# Fitting a nanobody to a helix and a strand of a NifU-domain protein

A surface that mixes greasy side chains, acidic groups and exposed backbone poses a chemical problem. A binder must cover the nonpolar parts while giving partners to the polar groups it takes away from water. The target here, a NIF system FeS cluster assembly NifU C-terminal domain-containing protein from the Terrabacteria group, offered such a surface across a helix, a glycine-containing loop and a strand.

Target sequence: MLLGMFEEPRIHRVEVSFVGTPPARRVERASGVSEVVIEGSTLRCLVCGSFQPFIEALGGHEVVDLTSVPVLSPARRTSPPVPRSGGDDDT

Starting nanobody: QVQLQESGGGLVQAGGSLRLSCAASGQTSSIYAMGWFRQAPGKEREFVALIILKIGATYYADSVQGRFTISRDNAETTVYLQMNSLKPEDTAVYYCAAGRLRRFPSEDYYDYWGQGTQVTVSS

Folding the sequences together gives this model.
């Protein structure tokens, strides 16, 4: 199998607005997804590589809007630590 | 309102390739996703592929993954389906669909449909 033509590790920051409760567990389990944060009906995460598992995790849920931006190259020589917000998961 | 026009269907031998096009016209700024469905005689219409126009993300049915590629034209609201390694079971009428992404791969969430283009793969 020649799967190497799709091996470029691209990372996107993704935000999805739902009608109702976001499918947090399904999204957290999707391959390539990390850093899932839920705020009300909005889910934010990172998607590395293919969007296929992420889109599959949205199945059965009604989406109002979906946006993404590519994460800029980490080739910057020095990045200050990103301060964590003091918040927990919404609960 | 949006109108969809498919083209590129035809007769091809098994193992061959074919490229379908779907051009959207009208109020296309409201389209969030475009995709392809197909229906063989005596079967239910089935999902093939979609692309989310704003971000370029793609999703494929298992039966076509690795053989079919959906892509878009950035200048126009046009999508393409490149179909490689075609098999007789790919024979179907292929429909372009467009709408807002809600639940997929369900056809119930596509607002606009083309008239279909026939693809026939001979053994």
């Amino acid at each position: 199998m020649l799967l190497g033509m799709f091996e470029e590790p691209r990372i996107h920051r993704v935000e999805v607005s739902f009608v109702g409760t976001p499918p947090a567990r399904r999204v957290e389990r999707a391959s390539g997804v990390s850093e899932v944060v839920i705020e009300g009906s909005t889910l934010r995460c990172l998607v590395c590589g293919s969007f296929q598992p992420f889109i599959e995790a949205l199945g059965g849920h009604e989406v109002v809007d979906l946006t993404s931006v590519p994460v800029l190259s980490p080739a910057r020589r020095t990045s200050p630590p990103v301060p964590r917000s003091g918040g927990d998961d919404d609960t | 309102q949006v109108q969809l026009q498919e083209s590129g269907g035809g007769l091809v031998q098994a193992g061959g390739s074919l490229r379908l096009s779907c051009a959207a016209s009208g109020q296309t700024s409201s389209i969030y996703a475009m995709g392809w469905f197909r229906q063989a005689p005596g079967k239910e219409r089935e999902f093939v592929a979609l692309i989310i126009l704003k971000i370029g993300a793609t999703y494929y049915a298992d039966s076509v993954q690795g053989r079919f590629t959906i892509s878009r034209d950035n200048a126009e609201t046009t999508v393409y389906l490149q179909m490689n390694s075609l098999k007789p079971e790919d024979t179907a009428v292929y429909y372009c669909a467009a709408g807002r992404l809600r639940r997929f791969p369900s056809e119930d969430y596509y607002d606009y449909w083309g008239q279909g283009t026939q693809v026939t793969v001979s053994s």

All structures and effects on binding are computed estimates, untested by experiment. Numbering is sequential along each chain, not by an antibody scheme.

At the start, the binder's CDR2 lay against the target's helix (Phe51, Gln52, Ile55, Glu56) and strand (Leu66 to Ser68), while CDR3 reached the target's loop (Gly60 to Glu62). Each step made replacements in the baseline, the best design up to that point, and was compared with it.

## 1. Y59N/R102Y

The interface after Y59N/R102Y was predicted to be far less stable. The binder's Tyr59 had covered target Gln52, Ile55 and Glu56, and its Arg102 had formed a salt bridge with target Glu62. The variant gave no reliable pose. Losing the ring, the charge or both may have been responsible, and the baseline stayed.

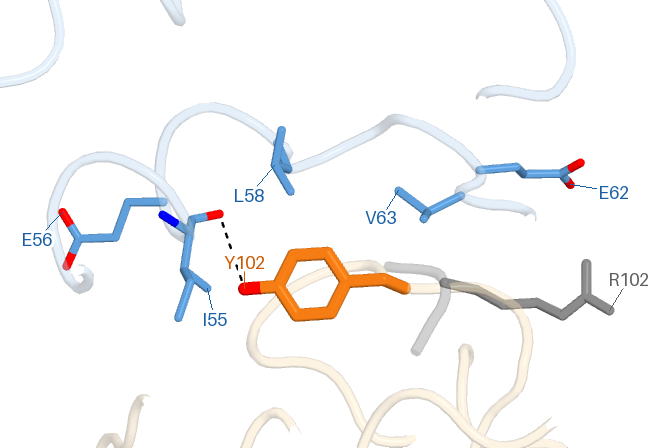
R102Y near target Glu62 and Val63, with the old side chain gray, the new one orange and target residues blue. Dashes in these pictures mark polar contacts in a single prediction; a bond that most other predictions lack is treated as absent in the text.

## 2. T58H/R103S

Here T58H/R103S lowered predicted binding. The binder's Thr58 had only grazed the target helix, whereas its Arg103 had donated a hydrogen bond to the backbone of target Gly60 and rested against His61. Serine has much less reach, and histidine adds bulk, but no dependable pose emerged to show which mattered. Neither was kept.

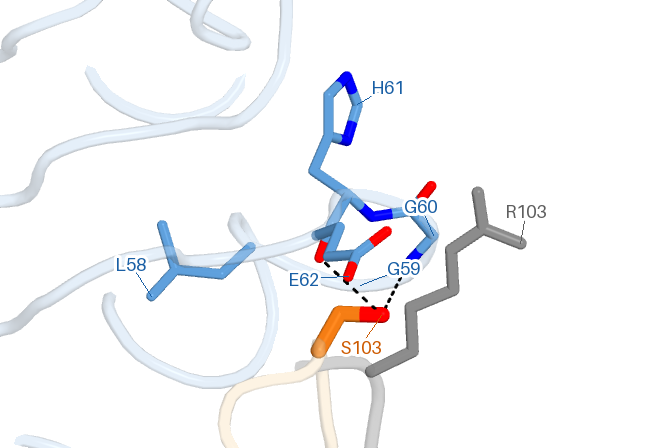
R103S beside target Gly59, Gly60 and His61.

## 3. Y32F/F104Y

Y32F/F104Y gave a far worse binder in the prediction and was dropped. It removed a hydroxyl from CDR1 Tyr32, which brushed target Asp65, and added one to CDR3 Phe104, which lay against target Ile55. A polar group might sit poorly by that nonpolar side chain, but the variant could not be placed with confidence.

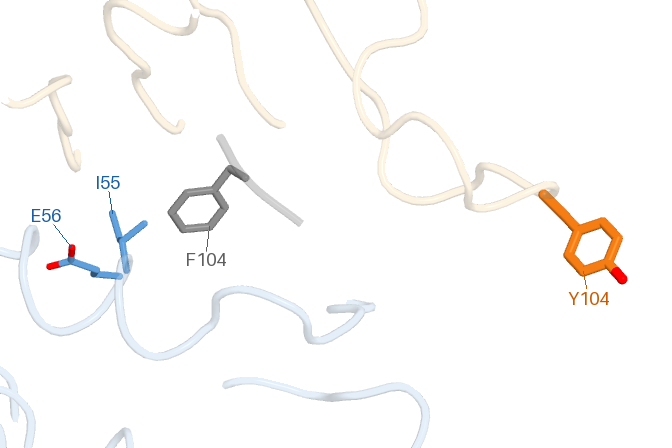
F104Y near target Ile55 and Glu56, with the variant laid onto the earlier pose.

## 4. Y32L/R102K

The modelled interface after Y32L/R102K was more stable. The binder's new Leu32 settled against target Val63, a nonpolar match. Its Lys102 still touched target Glu62, though without the salt bridge, and its Arg103 lost its hydrogen bond to Gly60 and most contact with His61.

Meanwhile, binder Leu101 gained a backbone-to-backbone hydrogen bond with target Val63. This closer fit around Val63 plausibly outweighed the losses. The pair entered the baseline together.

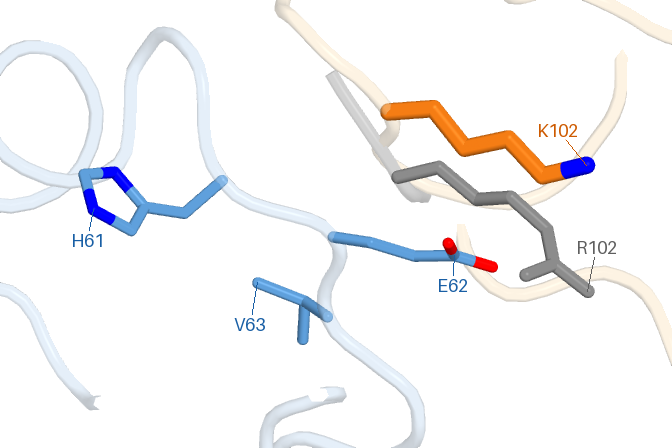
R102K beside target His61, Glu62 and Val63.

## 5. Y59L/E107D

Y59L/E107D reduced computed binding. The binder's Leu59 reached the same three helix residues as the tyrosine had, and its Phe104 picked up target Leu58 and Gly59. However, the backbone of framework Tyr60 lost its hydrogen bond to target Gln52. Binder position 107 had no steady contact with either acid, so suspicion fell on the leucine. The baseline was unchanged.

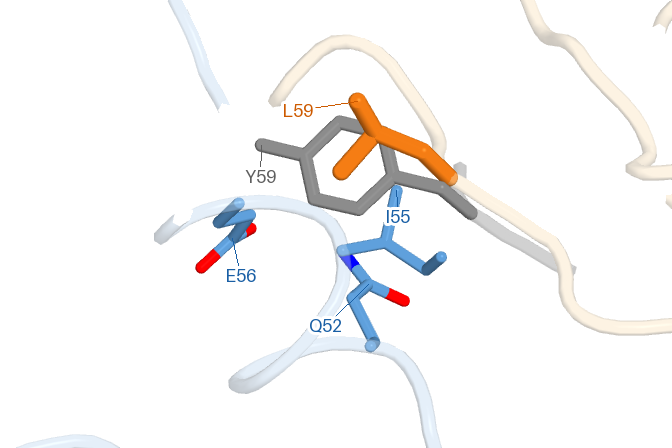
Y59L against target Gln52, Ile55 and Glu56.

## 6. I55F/T58Y

I55F/T58Y made for a much weaker predicted binder and was discarded. The binder's Ile55 had nestled among target Phe51, Leu66, Thr67 and Ser68, with its Thr58 at the edge of the helix. Two aromatic rings may have overfilled this space, although the pose was too uncertain to confirm crowding.

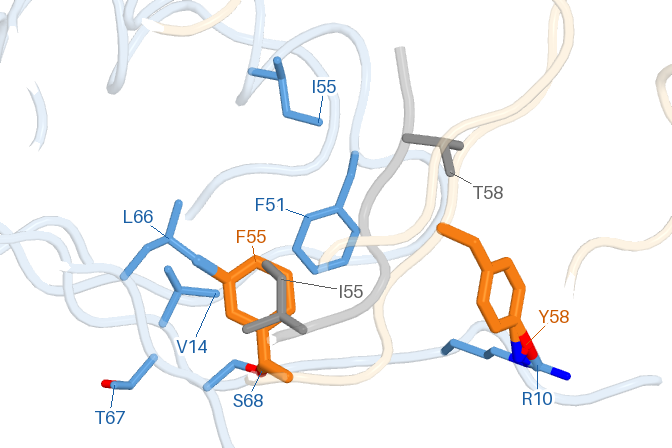
I55F/T58Y with target residues including Phe51, Ile55, Leu66, Thr67 and Ser68.

## 7. R103D/P105W

The interface after R103D/P105W was modelled as less stable. The binder's Asp103 formed a hydrogen bond to the backbone of target Gly60, which the arginine had been only skimming, and its Ile52 gained contact with target Ile55. Trp105, like the proline before it, found no steady partner. These contacts did not explain the decline, and the baseline stood.

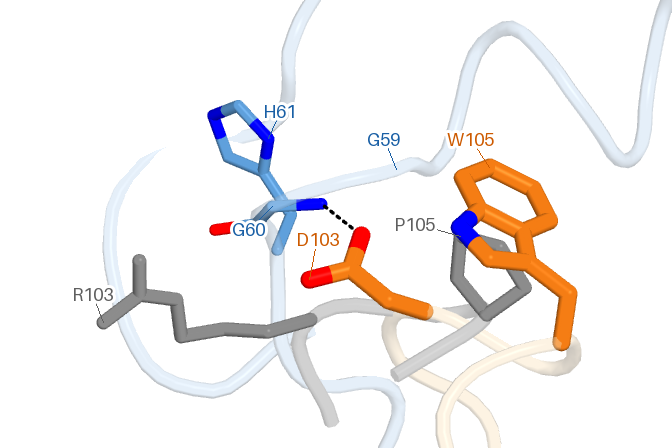
R103D/P105W near target Gly59, Gly60 and His61.

## 8. Y59L/R103D

Here Y59L/R103D weakened predicted binding. The binder's Asp103 made no lasting contact, and its Leu59 kept target Gln52 and Glu56 but lost Ile55, which binder Ala57 now touched. As in step 5, the bond from the binder's Tyr60 backbone to target Gln52 disappeared, suggesting that tyrosine at 59 helped position its neighbour. Both replacements were set aside.

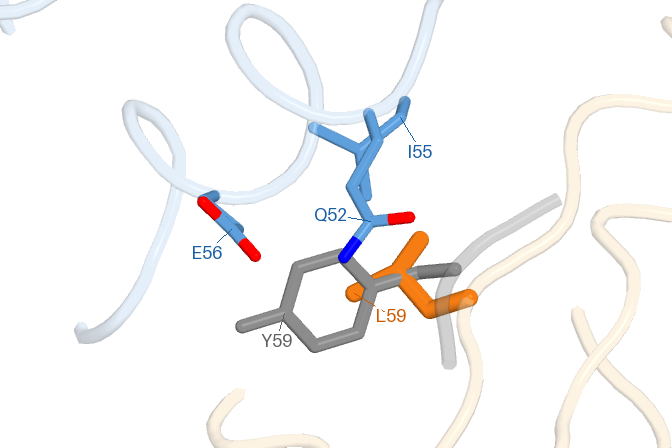
Y59L beside target Gln52, Ile55 and Glu56.

## 9. L32I/F104S

L32I/F104S yielded a far poorer binder by prediction, and was not retained. The binder's Leu32 had rested on target Val63 and its Phe104 on target Ile55. Isoleucine branches closer to the backbone, and serine offers little nonpolar cover. Either could have disturbed the fit, but no trustworthy pose was available to tell.

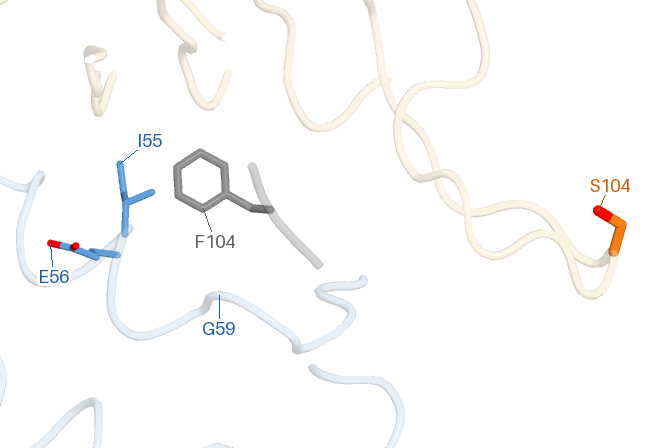
F104S near target Ile55, Glu56 and Gly59, with the variant laid onto the earlier pose.

## 10. A57V/L101I

The computed interface after A57V/L101I was far less stable. The binder's Ala57 had met target Phe51, and its Leu101 had held target Val63 through both backbone and side chain. Both new residues branch at the beta carbon, which may have crowded these close approaches. The pose was unresolved, and the baseline remained.

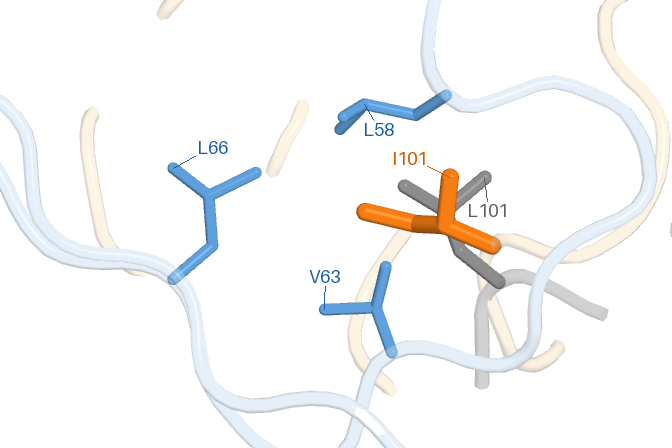
L101I near target Leu58, Val63 and Leu66.

## 11. R103D/F104P/P105W

Here R103D/F104P/P105W raised predicted binding greatly, and all three joined the baseline. The binder's Asp103 lay against target Gly59 and hydrogen-bonded to the Gly60 backbone. Pro104 kept only a trace of the phenylalanine's contact with target Ile55, while Trp105 spread across target Ile55, Glu56 and Gly59. Elsewhere, binder Tyr59 gained a hydrogen bond to target Glu56, and binder Ile52 and Leu101 reached target Ile55 and Leu66, respectively.

This variant differed from step 7 only by F104P, so proline made the difference in this setting. It probably reshaped CDR3 or vacated space, letting the broad indole lie on the helix.

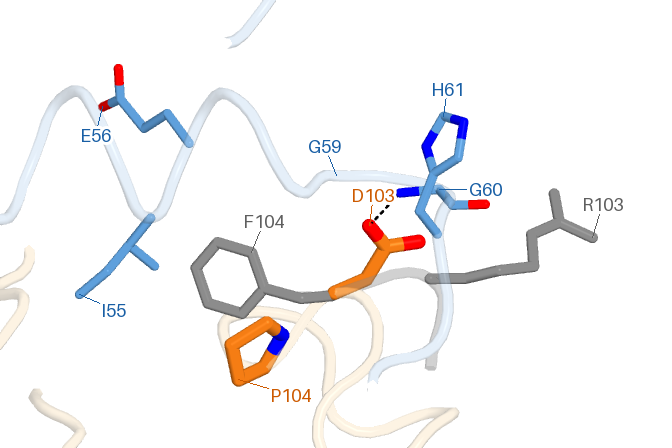
R103D/F104P with target Ile55, Glu56, Gly59, Gly60 and His61.

## 12. L101D/D103E

L101D/D103E produced a much worse predicted binder and was rejected. Aspartate put a charge where the binder's Leu101 had covered target Val63 and Leu66, and glutamate lengthened the side chain that had met target Gly59 and Gly60. Burying an acid near target Glu62 could be costly, but without a credible pose this remained an inference.

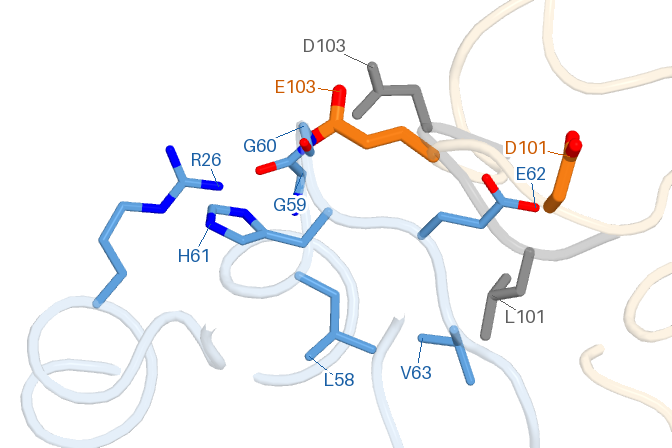
L101D/D103E near the target segment from Leu58 to Val63, with the variant laid onto the earlier pose.

## 13. K54V/T58L/Y59P

The interface after K54V/T58L/Y59P was predicted to be much less stable. The binder's Lys54, by then salt-bridged to target Asp65, became a valine touching Leu66. Its Leu58 gained target Phe51 and Ile55, but its Pro59 retained only Gln52 and lost the bond to Glu56.

Binder Ile52 and Ile55 also lost contacts along the target strand. The new nonpolar contacts apparently could not repay these losses, and the baseline held.

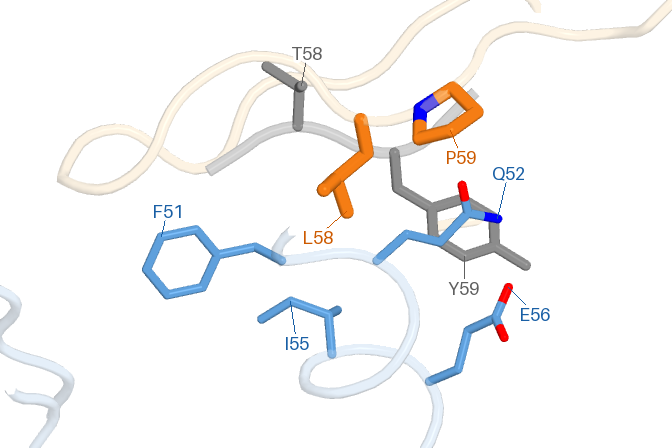
T58L/Y59P against target Phe51, Gln52, Ile55 and Glu56.

## 14. S30R/D108E

Here S30R/D108E increased computed binding, and both were carried forward. Neither binder position, 30 in CDR1 or 108 in CDR3, touched the target steadily before or after, and binder Ile55 lost its contact with target Phe51. The contacts did not account for the gain.

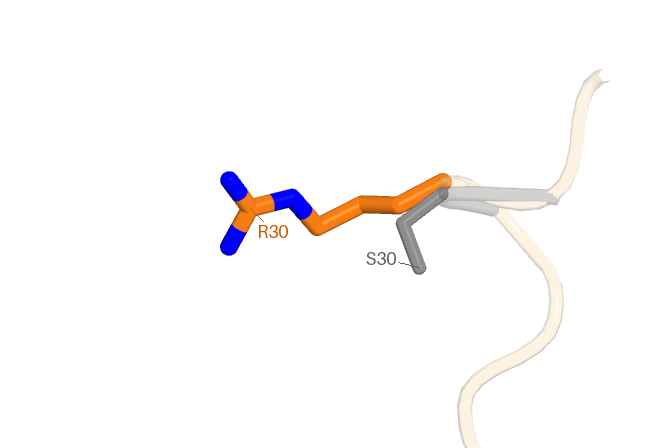
S30R with the old binder laid onto the new pose and no target residue close enough to draw.

## 15. L32I/Y59F

L32I/Y59F gave a far weaker binder in the model and was not kept. The binder's Ile32 pressed on target Val63, which Leu32 had by then been only brushing. Its Phe59, lacking a hydroxyl, lost target Glu56 and met Phe51 as the pose shifted.

Binder Arg100 gained a salt bridge to target Glu62, and some nonpolar contacts were rearranged, but binder Tyr60 and Asp103 lost their hydrogen bonds to target Gln52 and Gly60. The hydroxyl may have helped fix the orientation, though L32I could also have contributed.

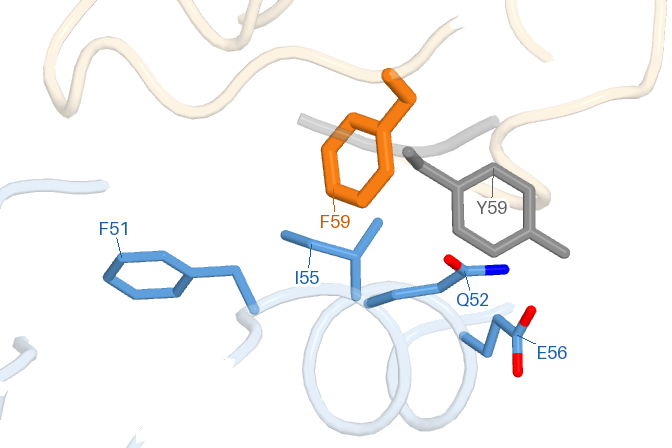
Y59F with target Phe51, Gln52, Ile55 and Glu56.

## 16. L32K/L53Q/L101M

The modelled interface after L32K/L53Q/L101M was less stable. The binder's Lys32 gained a hydrogen bond to the backbone of target Val64, its Lys54 and Ile55 picked up target Thr67 and Phe51, and position 53 stayed out of steady contact. Met101 preserved the backbone bond to target Val63 but lost Leu66, perhaps because its unbranched chain filled the space less well. The baseline was retained.

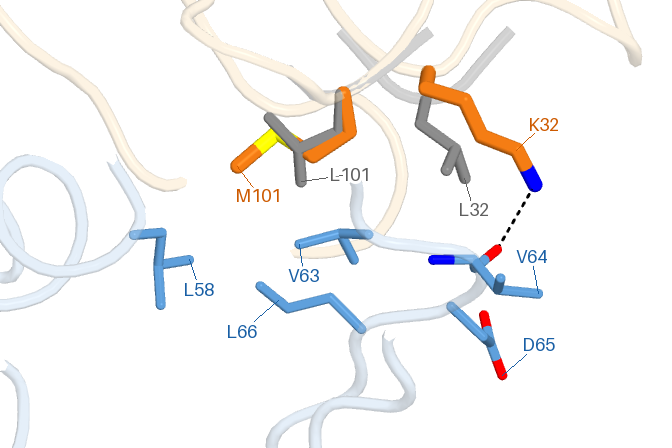
L32K/L101M with target Leu58 and Val63 to Leu66.

## 17. K54D/G56L/L101T

Here K54D/G56L/L101T sharply lowered predicted binding, and none was adopted. Aspartate reversed the binder charge facing target Asp65. Leucine replaced a flexible CDR2 glycine with no steady contact, and threonine offered less cover for target Val63 and Leu66. Each was a plausible liability, but no convincing pose emerged.

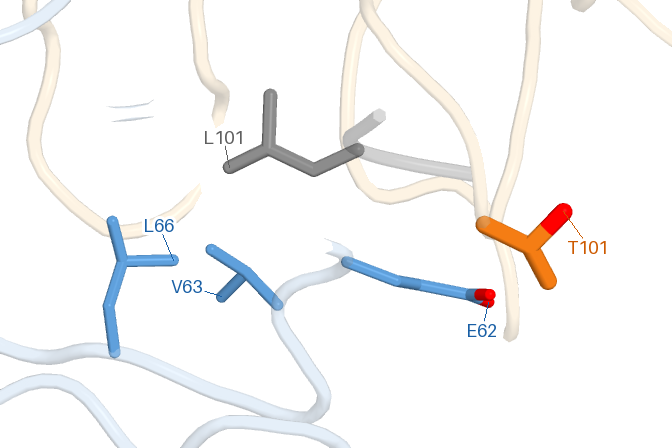
L101T near target Glu62, Val63 and Leu66, with the variant laid onto the earlier pose.

## 18. L53I/Y59W/L101I

L53I/Y59W/L101I gave a far worse predicted binder, leaving the baseline in place. The binder's Leu53 had made no steady contact, but its Tyr59 and Leu101 had gripped the target's helix and its Val63 and Leu66. Tryptophan lacks the hydroxyl that suited target Glu56, and isoleucine at 101 repeated the branching of step 10. The uncertain pose left the cause open.

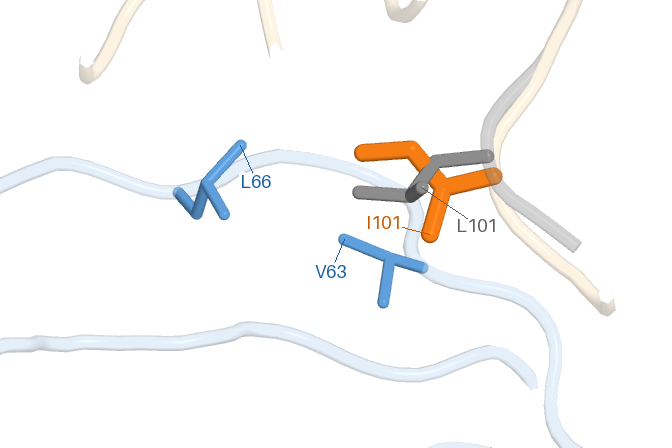
L101I near target Val63 and Leu66, with the variant laid onto the earlier pose.

## What this target asks of a binder

The best design came from step 14 and carried S30R/Y32L/R102K/R103D/F104P/P105W/D108E. Its interface was confidently modelled, and it was predicted to bind far better than the start.

Final nanobody: QVQLQESGGGLVQAGGSLRLSCAASGQTSRILAMGWFRQAPGKEREFVALIILKIGATYYADSVQGRFTISRDNAETTVYLQMNSLKPEDTAVYYCAAGRLKDPWSEEYYDYWGQGTQVTVSS

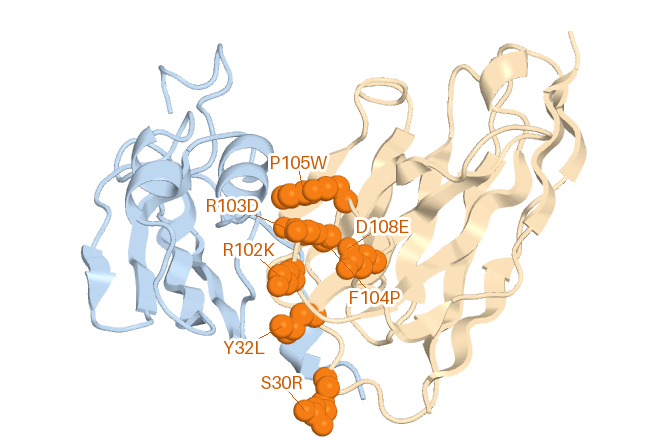
The final complex, with the target pale blue, the binder pale orange and side chains that differ from the start as orange spheres.

On the target helix, the predictions favored two aromatic binder residues: Tyr59, hydrogen-bonded to target Glu56, and Trp105, lying over target Ile55, Glu56 and Gly59. The tryptophan made these contacts only with proline at 104. Beside them, the binder's Tyr60 backbone bonded to target Gln52, and its small Ala57 met target Phe51.

Along the target's loop and strand, they favored aliphatic cover from binder Ile52, Ile55 and Leu101 around target Leu66, with Leu101 also pairing backbones with target Val63. Polar partners completed the site: binder Lys54 for target Asp65, Lys102 beside Glu62 and Asp103 for the Gly60 backbone.

The predictions disfavored variants that replaced binder Tyr59 or Leu101, removed the positive charge at 54 or enlarged side chains at 55, 57 and 58. Those replacements always came with others, so they are recurring warnings and not isolated causes.